# Mutating a nanobody against a group 1 truncated hemoglobin

The surface this nanobody covers is a patch of helices and adjoining loops, where aromatic and aliphatic side chains lie among a few charged ones. It belongs to a group 1 truncated hemoglobin from Alphaproteobacteria. All structures and binding effects described here come from computation, and none has been measured.

Target sequence: MGFLALAIAIVVPASAEEKSLYERIGGYKGVAAAVDDLVDRLYVNKTLNQNTAINLVHEQNERAAFKLILATWVMENTGGPKIYFGRDMGNGHAHLSISNREFDIVLTECKTTFYQLGVGEKEIGELMAGLEAQREEVVTAKSN

Starting nanobody: EVQLVESGGGLVQAGGSLRLSCVASGITDELEFMAWYRQPPGNERDWVATIFGRFLLYADSVKGRFTVSRDNAKNTLYLQMNSLEPEDTATYYCWDAENEIWGQGTLVTVSS

A model of the two together, with the target as the first chain:
């Protein structure tokens, strides 16, 4: 207990000097702006809507609920407040049968949103790497 | 300087109701994203309810019994608590996302 806790404390100093990714992308306001723009574009994307399960979700007009869920997930996973109360990424997408192509479309739209909102290149790189890490849990399409 | 002040706590019998208020002062922008949390005696702070724009979200333990609302003219967030149970005993805090601040808390004690 004590030795392991001390080792953790020694490692922390370098991270304590750097602002969290959350702070660097503008905190709540930055996250909310990005999620608002991204979700609006995803909801009308014709290729994504060819997936019957995705299209059904989009037709039910729960867009703003998805914005909230996604915003809180982003806040928690970028070093912001621990407020996310949704399901993990895999369970939240399992019913959609998302393909690699659909995932790539989402990544492209995310990157576009970040550039348009003026997010710094370093922060975009970190955000995109975090999104890419979700691929294996999210992609469940059985086309193979 | 933005400040949040909760009020309306007190002692109530099980099955009773209370309305908590959270008055925001020093506001320069609209408060879009606010939440209620509670800290039961000897326990950690738990999420209770969130208001985000027109969306209202509730912890499973309070769904159907608690209602969060906002009066923009008074810069006040409310938590209407009905059908109170002893397990609802806690200090209740409001939180504002934009300014990332907490209120001081107001104590609710529910007696059986």
């Amino acid at each position: 207990m004590g030795f392991l806790a001390l080792a953790i404390a020694i490692v922390v100093p370098a991270s304590a000097e750097e602002k969290s990714l959350y702070e660097r992308i503008g905190g709540y306001k930055g996250v909310a702006a990005a999620v608002d723009d991204l979700v609006d574009r995803l909801y009308v994307n014709k290729t994504l809507n060819q997936n019957t399960a995705i299209n059904l979700v989009h037709e039910q007009n729960e867009r703003a609920a998805f914005k909230l869920i996604l915003a809180t997930w982003v806040m928690e996973n970028t070093g912001g407040p621990k407020i996310y109360f949704g399901r993990d990424m895999g369970n939240g997408h399992a019913h959609l049968s998302i393909s690699n192509r659909e995932f790539d479309i989402v990544l492209t739209e995310c990157k576009t949103t970040f550039y348009q909102l003026g997010v710094g290149e370093k922060e975009i790189g970190e955000l995109m790497a975090g999104l890419e890490a979700q691929r294996e849990e999210v992609v469940t399409a059985k086309s193979n | 300087e933005v400040q949040l002040v909760e009020s309306g706590g007190g002692l109530v019998q099980a099955g009773g109701s209370l309305r908590l208020s959270c008055v925001a002062s020093g506001i320069t922008d609209e408060l879009e994203f606010m939440a209620w949390y509670r800290q039961p005696p000897g326990n950690e702070r738990d999420w209770v309810a969130t208001i985000f724009g027109r969306f209202l979200l509730y912890a499973d333990s309070v769904k159907g019994r608690f209602t969060v609302s906002r009066d923009n003219a008074k810069n006040t967030l409310y938590l209407q608590m009905n059908s109170l149970e002893p397990e609802d005993t806690a200090t209740y805090y409001c939180w504002d996302a934009e300014n990332e601040i907490w209120g001081q808390g107001t104590l609710v004690t529910v007696s059986s």

Residues are numbered sequentially along each chain, without an antibody numbering scheme. Each variant is made from, and compared with, the best design so far, called the working design. At first that is the starting nanobody, for which no reliable binding pose is predicted.

## 1. E100R

With E100R in CDR3, predicted affinity falls. The mutation reverses a charge on the binder, but neither version docks convincingly, so no contacts are available to explain the drop. Glu100 stays.

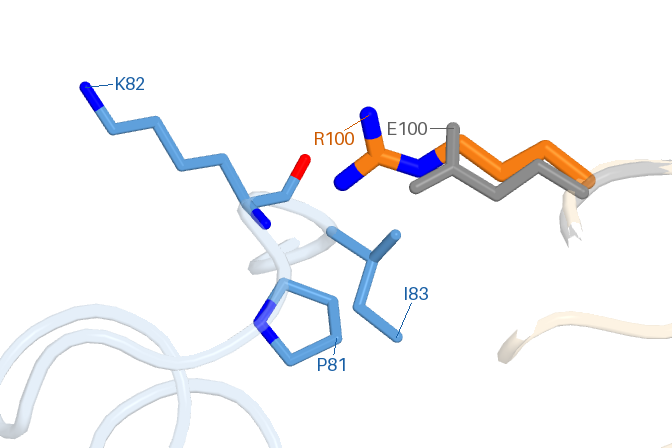
E100R near target Pro81, Lys82 and Ile83, with the old binder laid onto the new pose; in the close-ups, old side chains are gray, new ones orange and target residues blue. Only one of the repeated predictions is pictured each time, with dashes for its possible hydrogen bonds; some don't hold up in repeat predictions, and the text doesn't count them.

## 2. F55Y/L57P

The CDR2 pair F55Y/L57P is predicted to strengthen binding greatly, and a defined pose appears. The binder's Tyr55 lies against the target's helical Ala64, Ala65 and Leu68 and hydrogen bonds to its Glu62, while Pro57 rests on target Phe85.

Tyrosine suits this spot, offering a ring for the small nonpolar residues and a hydroxyl, which phenylalanine lacks, for the carboxylate. Proline may also stiffen the loop. The two mutations arrive together, so neither can claim the gain alone, and both enter the working design.

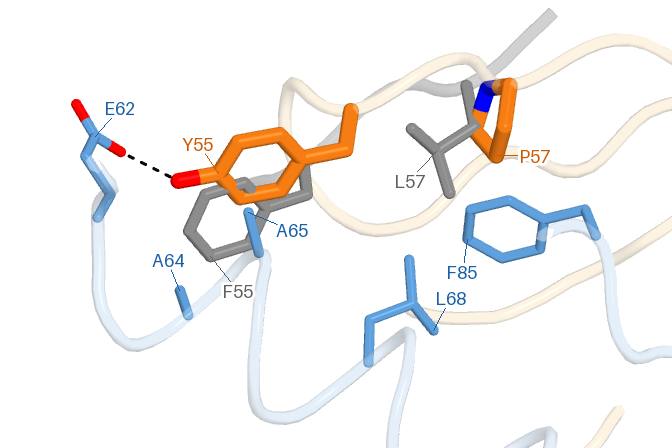
F55Y/L57P with target Glu62, Ala64, Ala65, Leu68 and Phe85.

## 3. F33L

F33L, in CDR1, is predicted to stabilize the complex. The binder's Phe33 touches target Tyr28, Leu68 and Ile83; leucine keeps Tyr28 and trades the other two for Met75. A smaller, branched side chain may fit this nonpolar space more comfortably than a flat ring. Leu33 is carried forward.

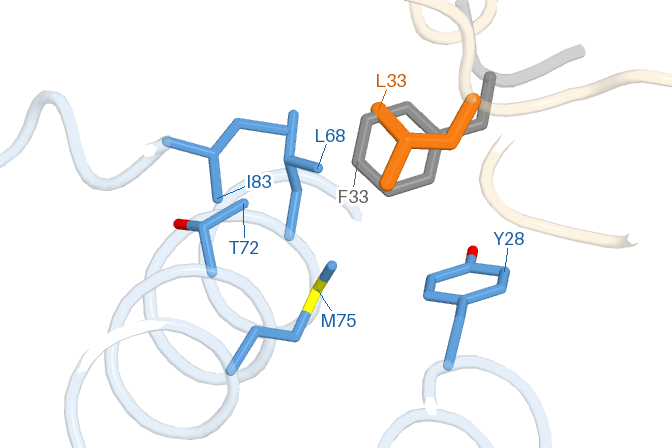
F33L among target Tyr28, Leu68, Thr72, Met75 and Ile83.

## 4. A35G/F52Y

The A35G/F52Y variant scores below the working design. In CDR1, Ala35 only grazes target Ile83, and glycine makes no lasting contact. In CDR2, Tyr52 keeps phenylalanine's contact with target Leu68 and adds Ala64. Glycine might loosen the binder's fold, or the new hydroxyl might be poorly accommodated, but the pair leaves the cause open. Neither is kept.

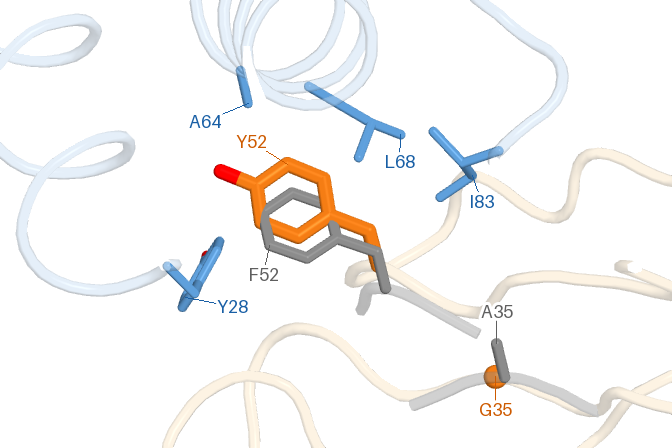
A35G/F52Y with target Tyr28, Ala64, Leu68 and Ile83.

## 5. F52K

Predicted affinity rises with F52K. Like the ring it replaces, the binder's Lys52 packs against target Leu68, presumably using its hydrocarbon stem. The new contacts lie elsewhere: binder Glu32 now leans on target Tyr28, and framework Tyr37 on target Pro81. A slimmer, flexible side chain may let the whole nanobody settle more closely. Lys52 joins the working design.

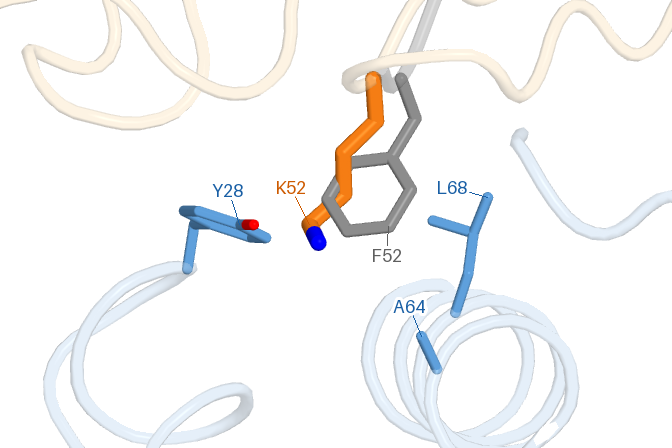
F52K with target Tyr28, Ala64 and Leu68.

## 6. E100M

E100M is predicted to weaken binding. The binder's Glu100 packs against target Tyr22 and hydrogen bonds both to that residue and to the backbone of Tyr28. Methionine preserves only the packing. It gives up the hydrogen bonds and the negative charge at once, so either loss could be responsible. Glu100 is retained.

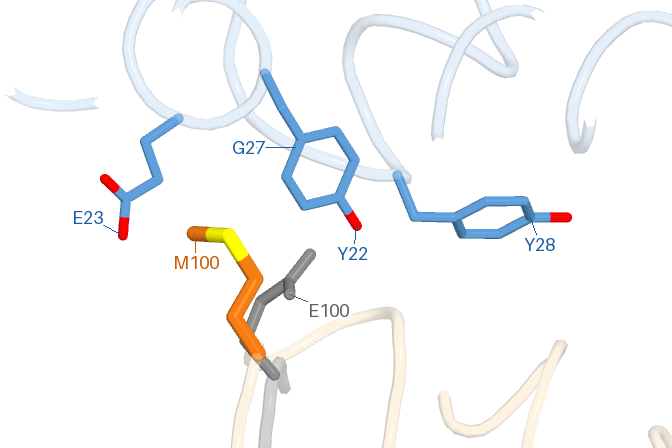
E100M with target Tyr22, Glu23, Gly27 and Tyr28.

## 7. L33G/E100W

Predicted affinity falls sharply with L33G/E100W, and the nanobody no longer has a dependable pose. Glycine removes the side chain that packs on target Tyr28, while tryptophan puts a bulky neutral ring where the carboxylate meets target Tyr22 and the Tyr28 backbone. Either could be damaging, and both are discarded.

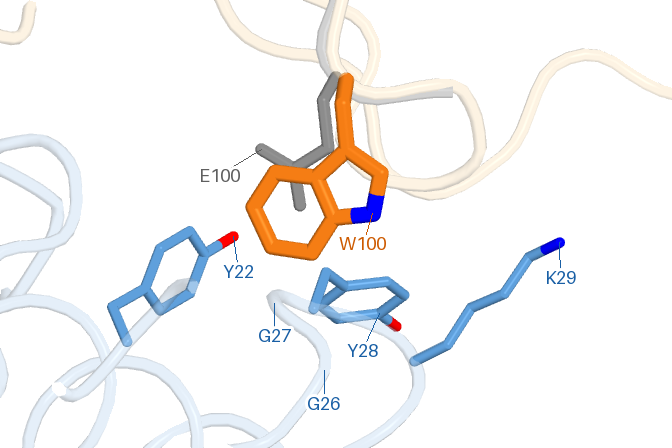
E100W near target Tyr22, Gly26, Gly27, Tyr28 and Lys29, with the variant laid onto the earlier design's pose.

## 8. E98Y

E98Y, in CDR3, leaves predicted affinity about the same. The binder's Glu98 lies against target Lys29 without forming a salt bridge, and tyrosine touches both Lys29 and Tyr28. The wider contact brings no evident benefit, so the working design is unchanged.

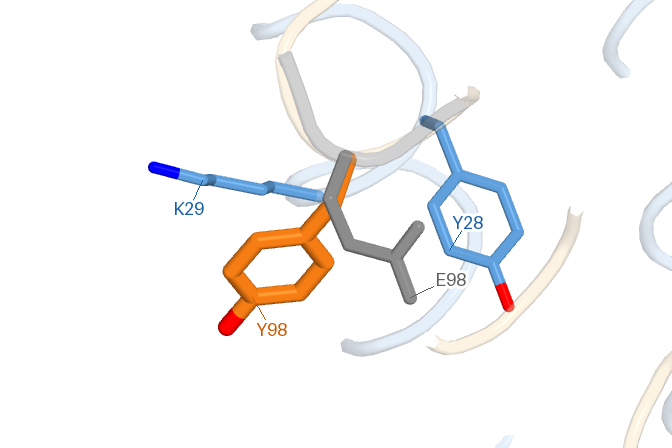
E98Y beside target Tyr28 and Lys29.

## 9. W95M

W95M is predicted to destabilize the complex severely. Trp95, at the base of the binder's CDR3, spans target Met75 and Pro81, whereas methionine reaches only Pro81. Binder Leu33, which no longer touches Met75 in the working design, regains that contact, but three others go: binder Tyr37 with target Pro81, Ala97 with Tyr28, and the Glu100 hydrogen bond to Tyr22. The broad indole seems to brace its neighbors in a way a flexible chain cannot. Trp95 stays.

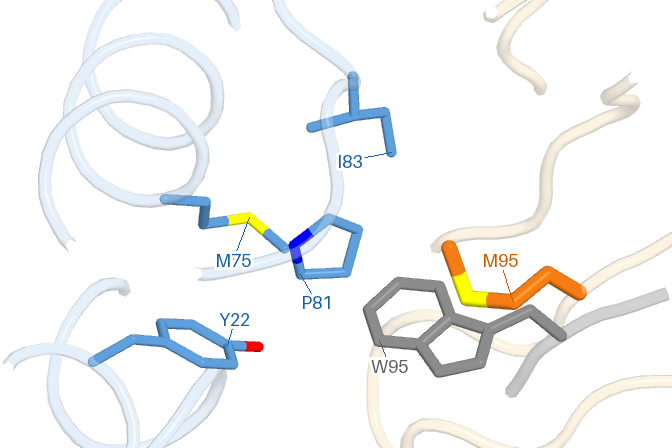
W95M with target Tyr22, Met75, Pro81 and Ile83.

## 10. E98K

The E98K variant scores about level with the working design. Lysine contacts target Tyr28 as well as Lys29, while binder Tyr37 slips off target Pro81. Reversing the charge beside a target lysine costs nothing apparent, which suggests that charge matters little here. The mutation is not adopted.

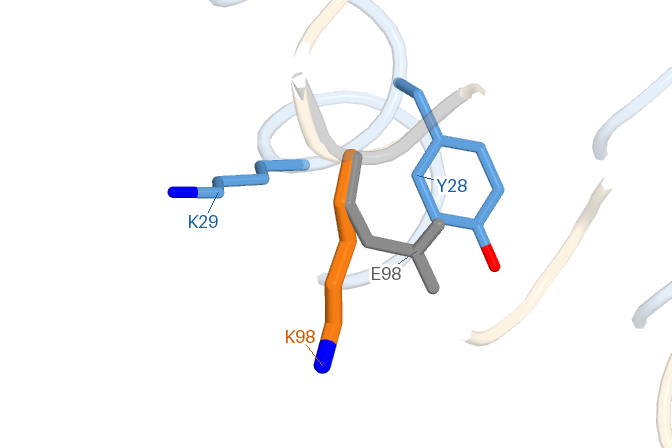
E98K beside target Tyr28 and Lys29.

## 11. W95V

With W95V, predicted affinity falls steeply and no trustworthy pose remains. Valine is nonpolar but probably much too short to bridge target Met75 and Pro81. Taken with methionine, it suggests that this position needs size and shape as well as hydrophobicity. The working design keeps its tryptophan.

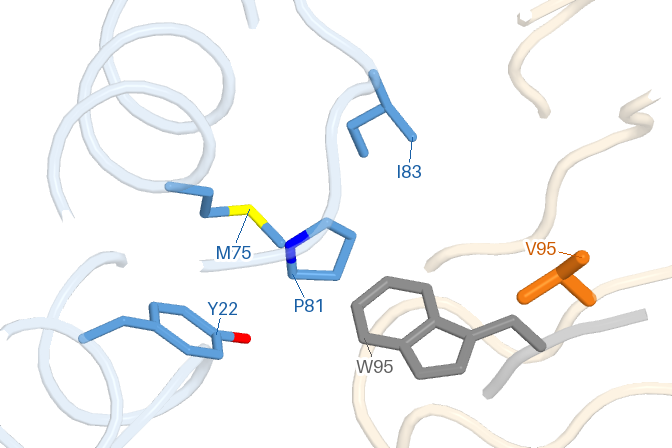
W95V with target Tyr22, Met75, Pro81 and Ile83.

## 12. Y55S/E100Y

Y55S/E100Y scores far below the working design, and its placement on the target is uncertain. Serine retains a hydroxyl but lacks the ring that covers target Ala64, Ala65 and Leu68, and likely the reach to Glu62. Tyr100 replaces the acid facing target Tyr22 with a neutral ring. Two separate contact regions change, so the loss cannot be assigned to one, and neither mutation is kept.

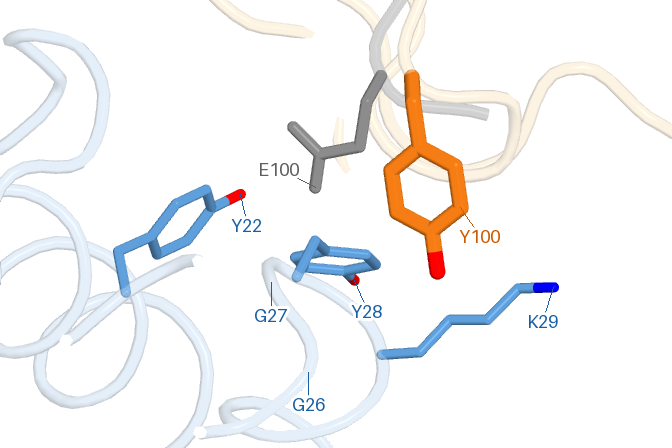
E100Y near target Tyr22, Gly26, Gly27, Tyr28 and Lys29, with the variant laid onto the earlier design's pose.

## 13. E100D

E100D makes little difference to predicted binding. Yet the shorter aspartate holds no persistent contact with the target, giving up glutamate's hydrogen bonds to Tyr22 and the Tyr28 backbone. The contacts do not explain this tolerance. Since every non-acidic replacement belongs to a poorer variant, the negative charge may count for more than those particular bonds. Glu100 remains.

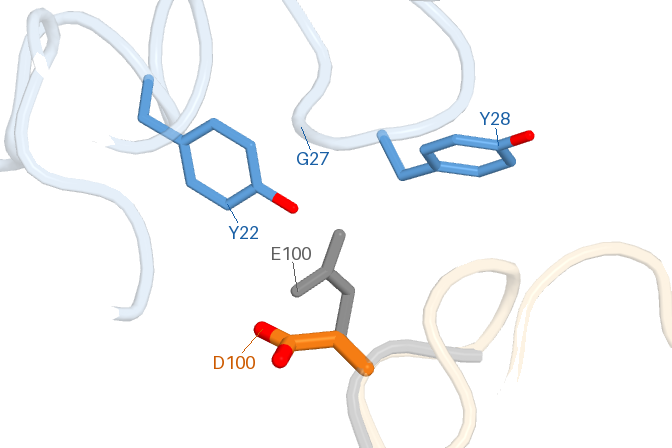
E100D with target Tyr22, Gly27 and Tyr28.

## 14. K52A/Y55H

K52A/Y55H is predicted to weaken binding drastically. Both binder positions leave the helix around target Leu68 and touch Phe85 instead, and the hydrogen bond to Glu62 disappears. Binder Leu33 picks up target Thr72 and Ile83, and Trp95 also meets Ile83, while Glu32 loses its hydrogen bond and packing with target Tyr28 and Tyr37 leaves Pro81.

The nanobody appears to shift, perhaps because the two smaller side chains cannot hold CDR2 against the helix. Their individual effects are unresolved, and both are dropped.

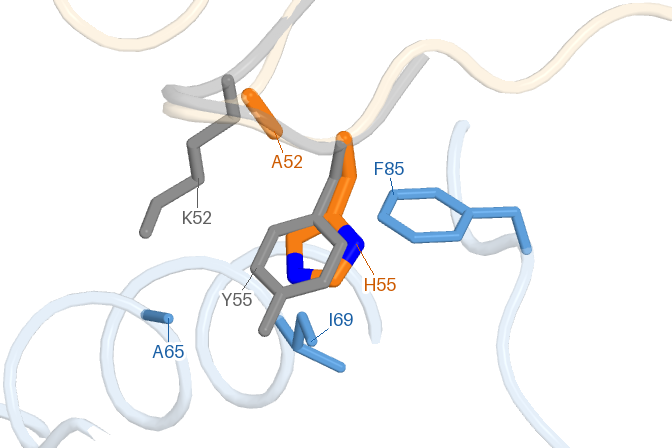
K52A/Y55H with target Ala65, Ile69 and Phe85, the old binder laid onto the new pose.

## 15. E98D

Predicted affinity is essentially unchanged by E98D. The binder's aspartate touches target Tyr28 in place of Lys29. Aromatic, basic and acidic side chains all perform similarly here, as one would expect at the rim of an interface. Glu98 is left in place.

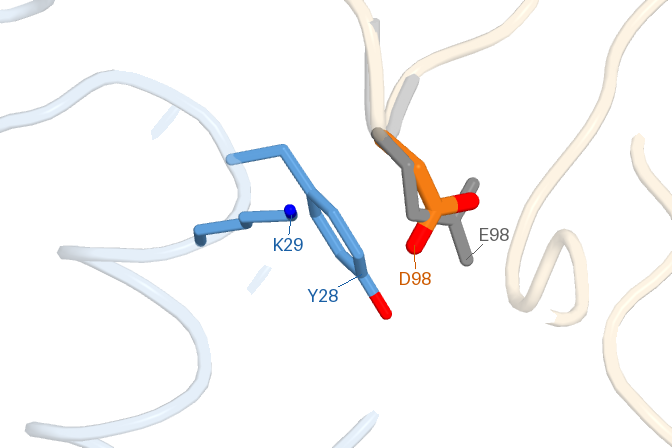
E98D beside target Tyr28 and Lys29.

## The resulting design

The best design is variant 5, which carries F33L/F52K/F55Y/L57P. It scores far above the starting nanobody, and its interface is predicted with confidence.

Final sequence: EVQLVESGGGLVQAGGSLRLSCVASGITDELELMAWYRQPPGNERDWVATIKGRYLPYADSVKGRFTVSRDNAKNTLYLQMNSLEPEDTATYYCWDAENEIWGQGTLVTVSS

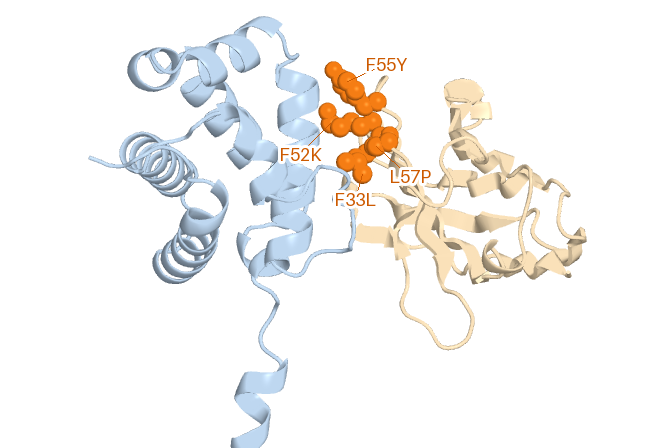
The whole final complex, with the target pale blue, the binder pale orange and side chains that differ from the start as orange spheres.

## What this target wants from a binder

The predictions favor a large aromatic at binder position 95, where tryptophan covers target Met75 and Pro81. In CDR2 they favor Tyr55, lying on the Ala64–Leu68 stretch of helix and bonding to Glu62, together with Pro57 against target Phe85. Near target Tyr28 and Leu68, the binder's Leu33 and Lys52 each do better than phenylalanine. Position 100, facing target Tyr22, prefers an acid of either length, while position 98 accepts every side chain tried.

Several unmutated binder residues complete the modelled interface, though their importance is untested. Arg54 forms a salt bridge with target Glu62, and Glu32 and Ala97 meet target Tyr28. The framework holds the target's Pro81–Phe85 loop through Tyr37, Trp47, Trp102 and a salt bridge from Asp46 to target Lys82.

The predictions argue against shrinking Trp95 or removing the acid at 100 and, on the weaker evidence of paired mutations, against smaller residues at 55 or glycine at 33.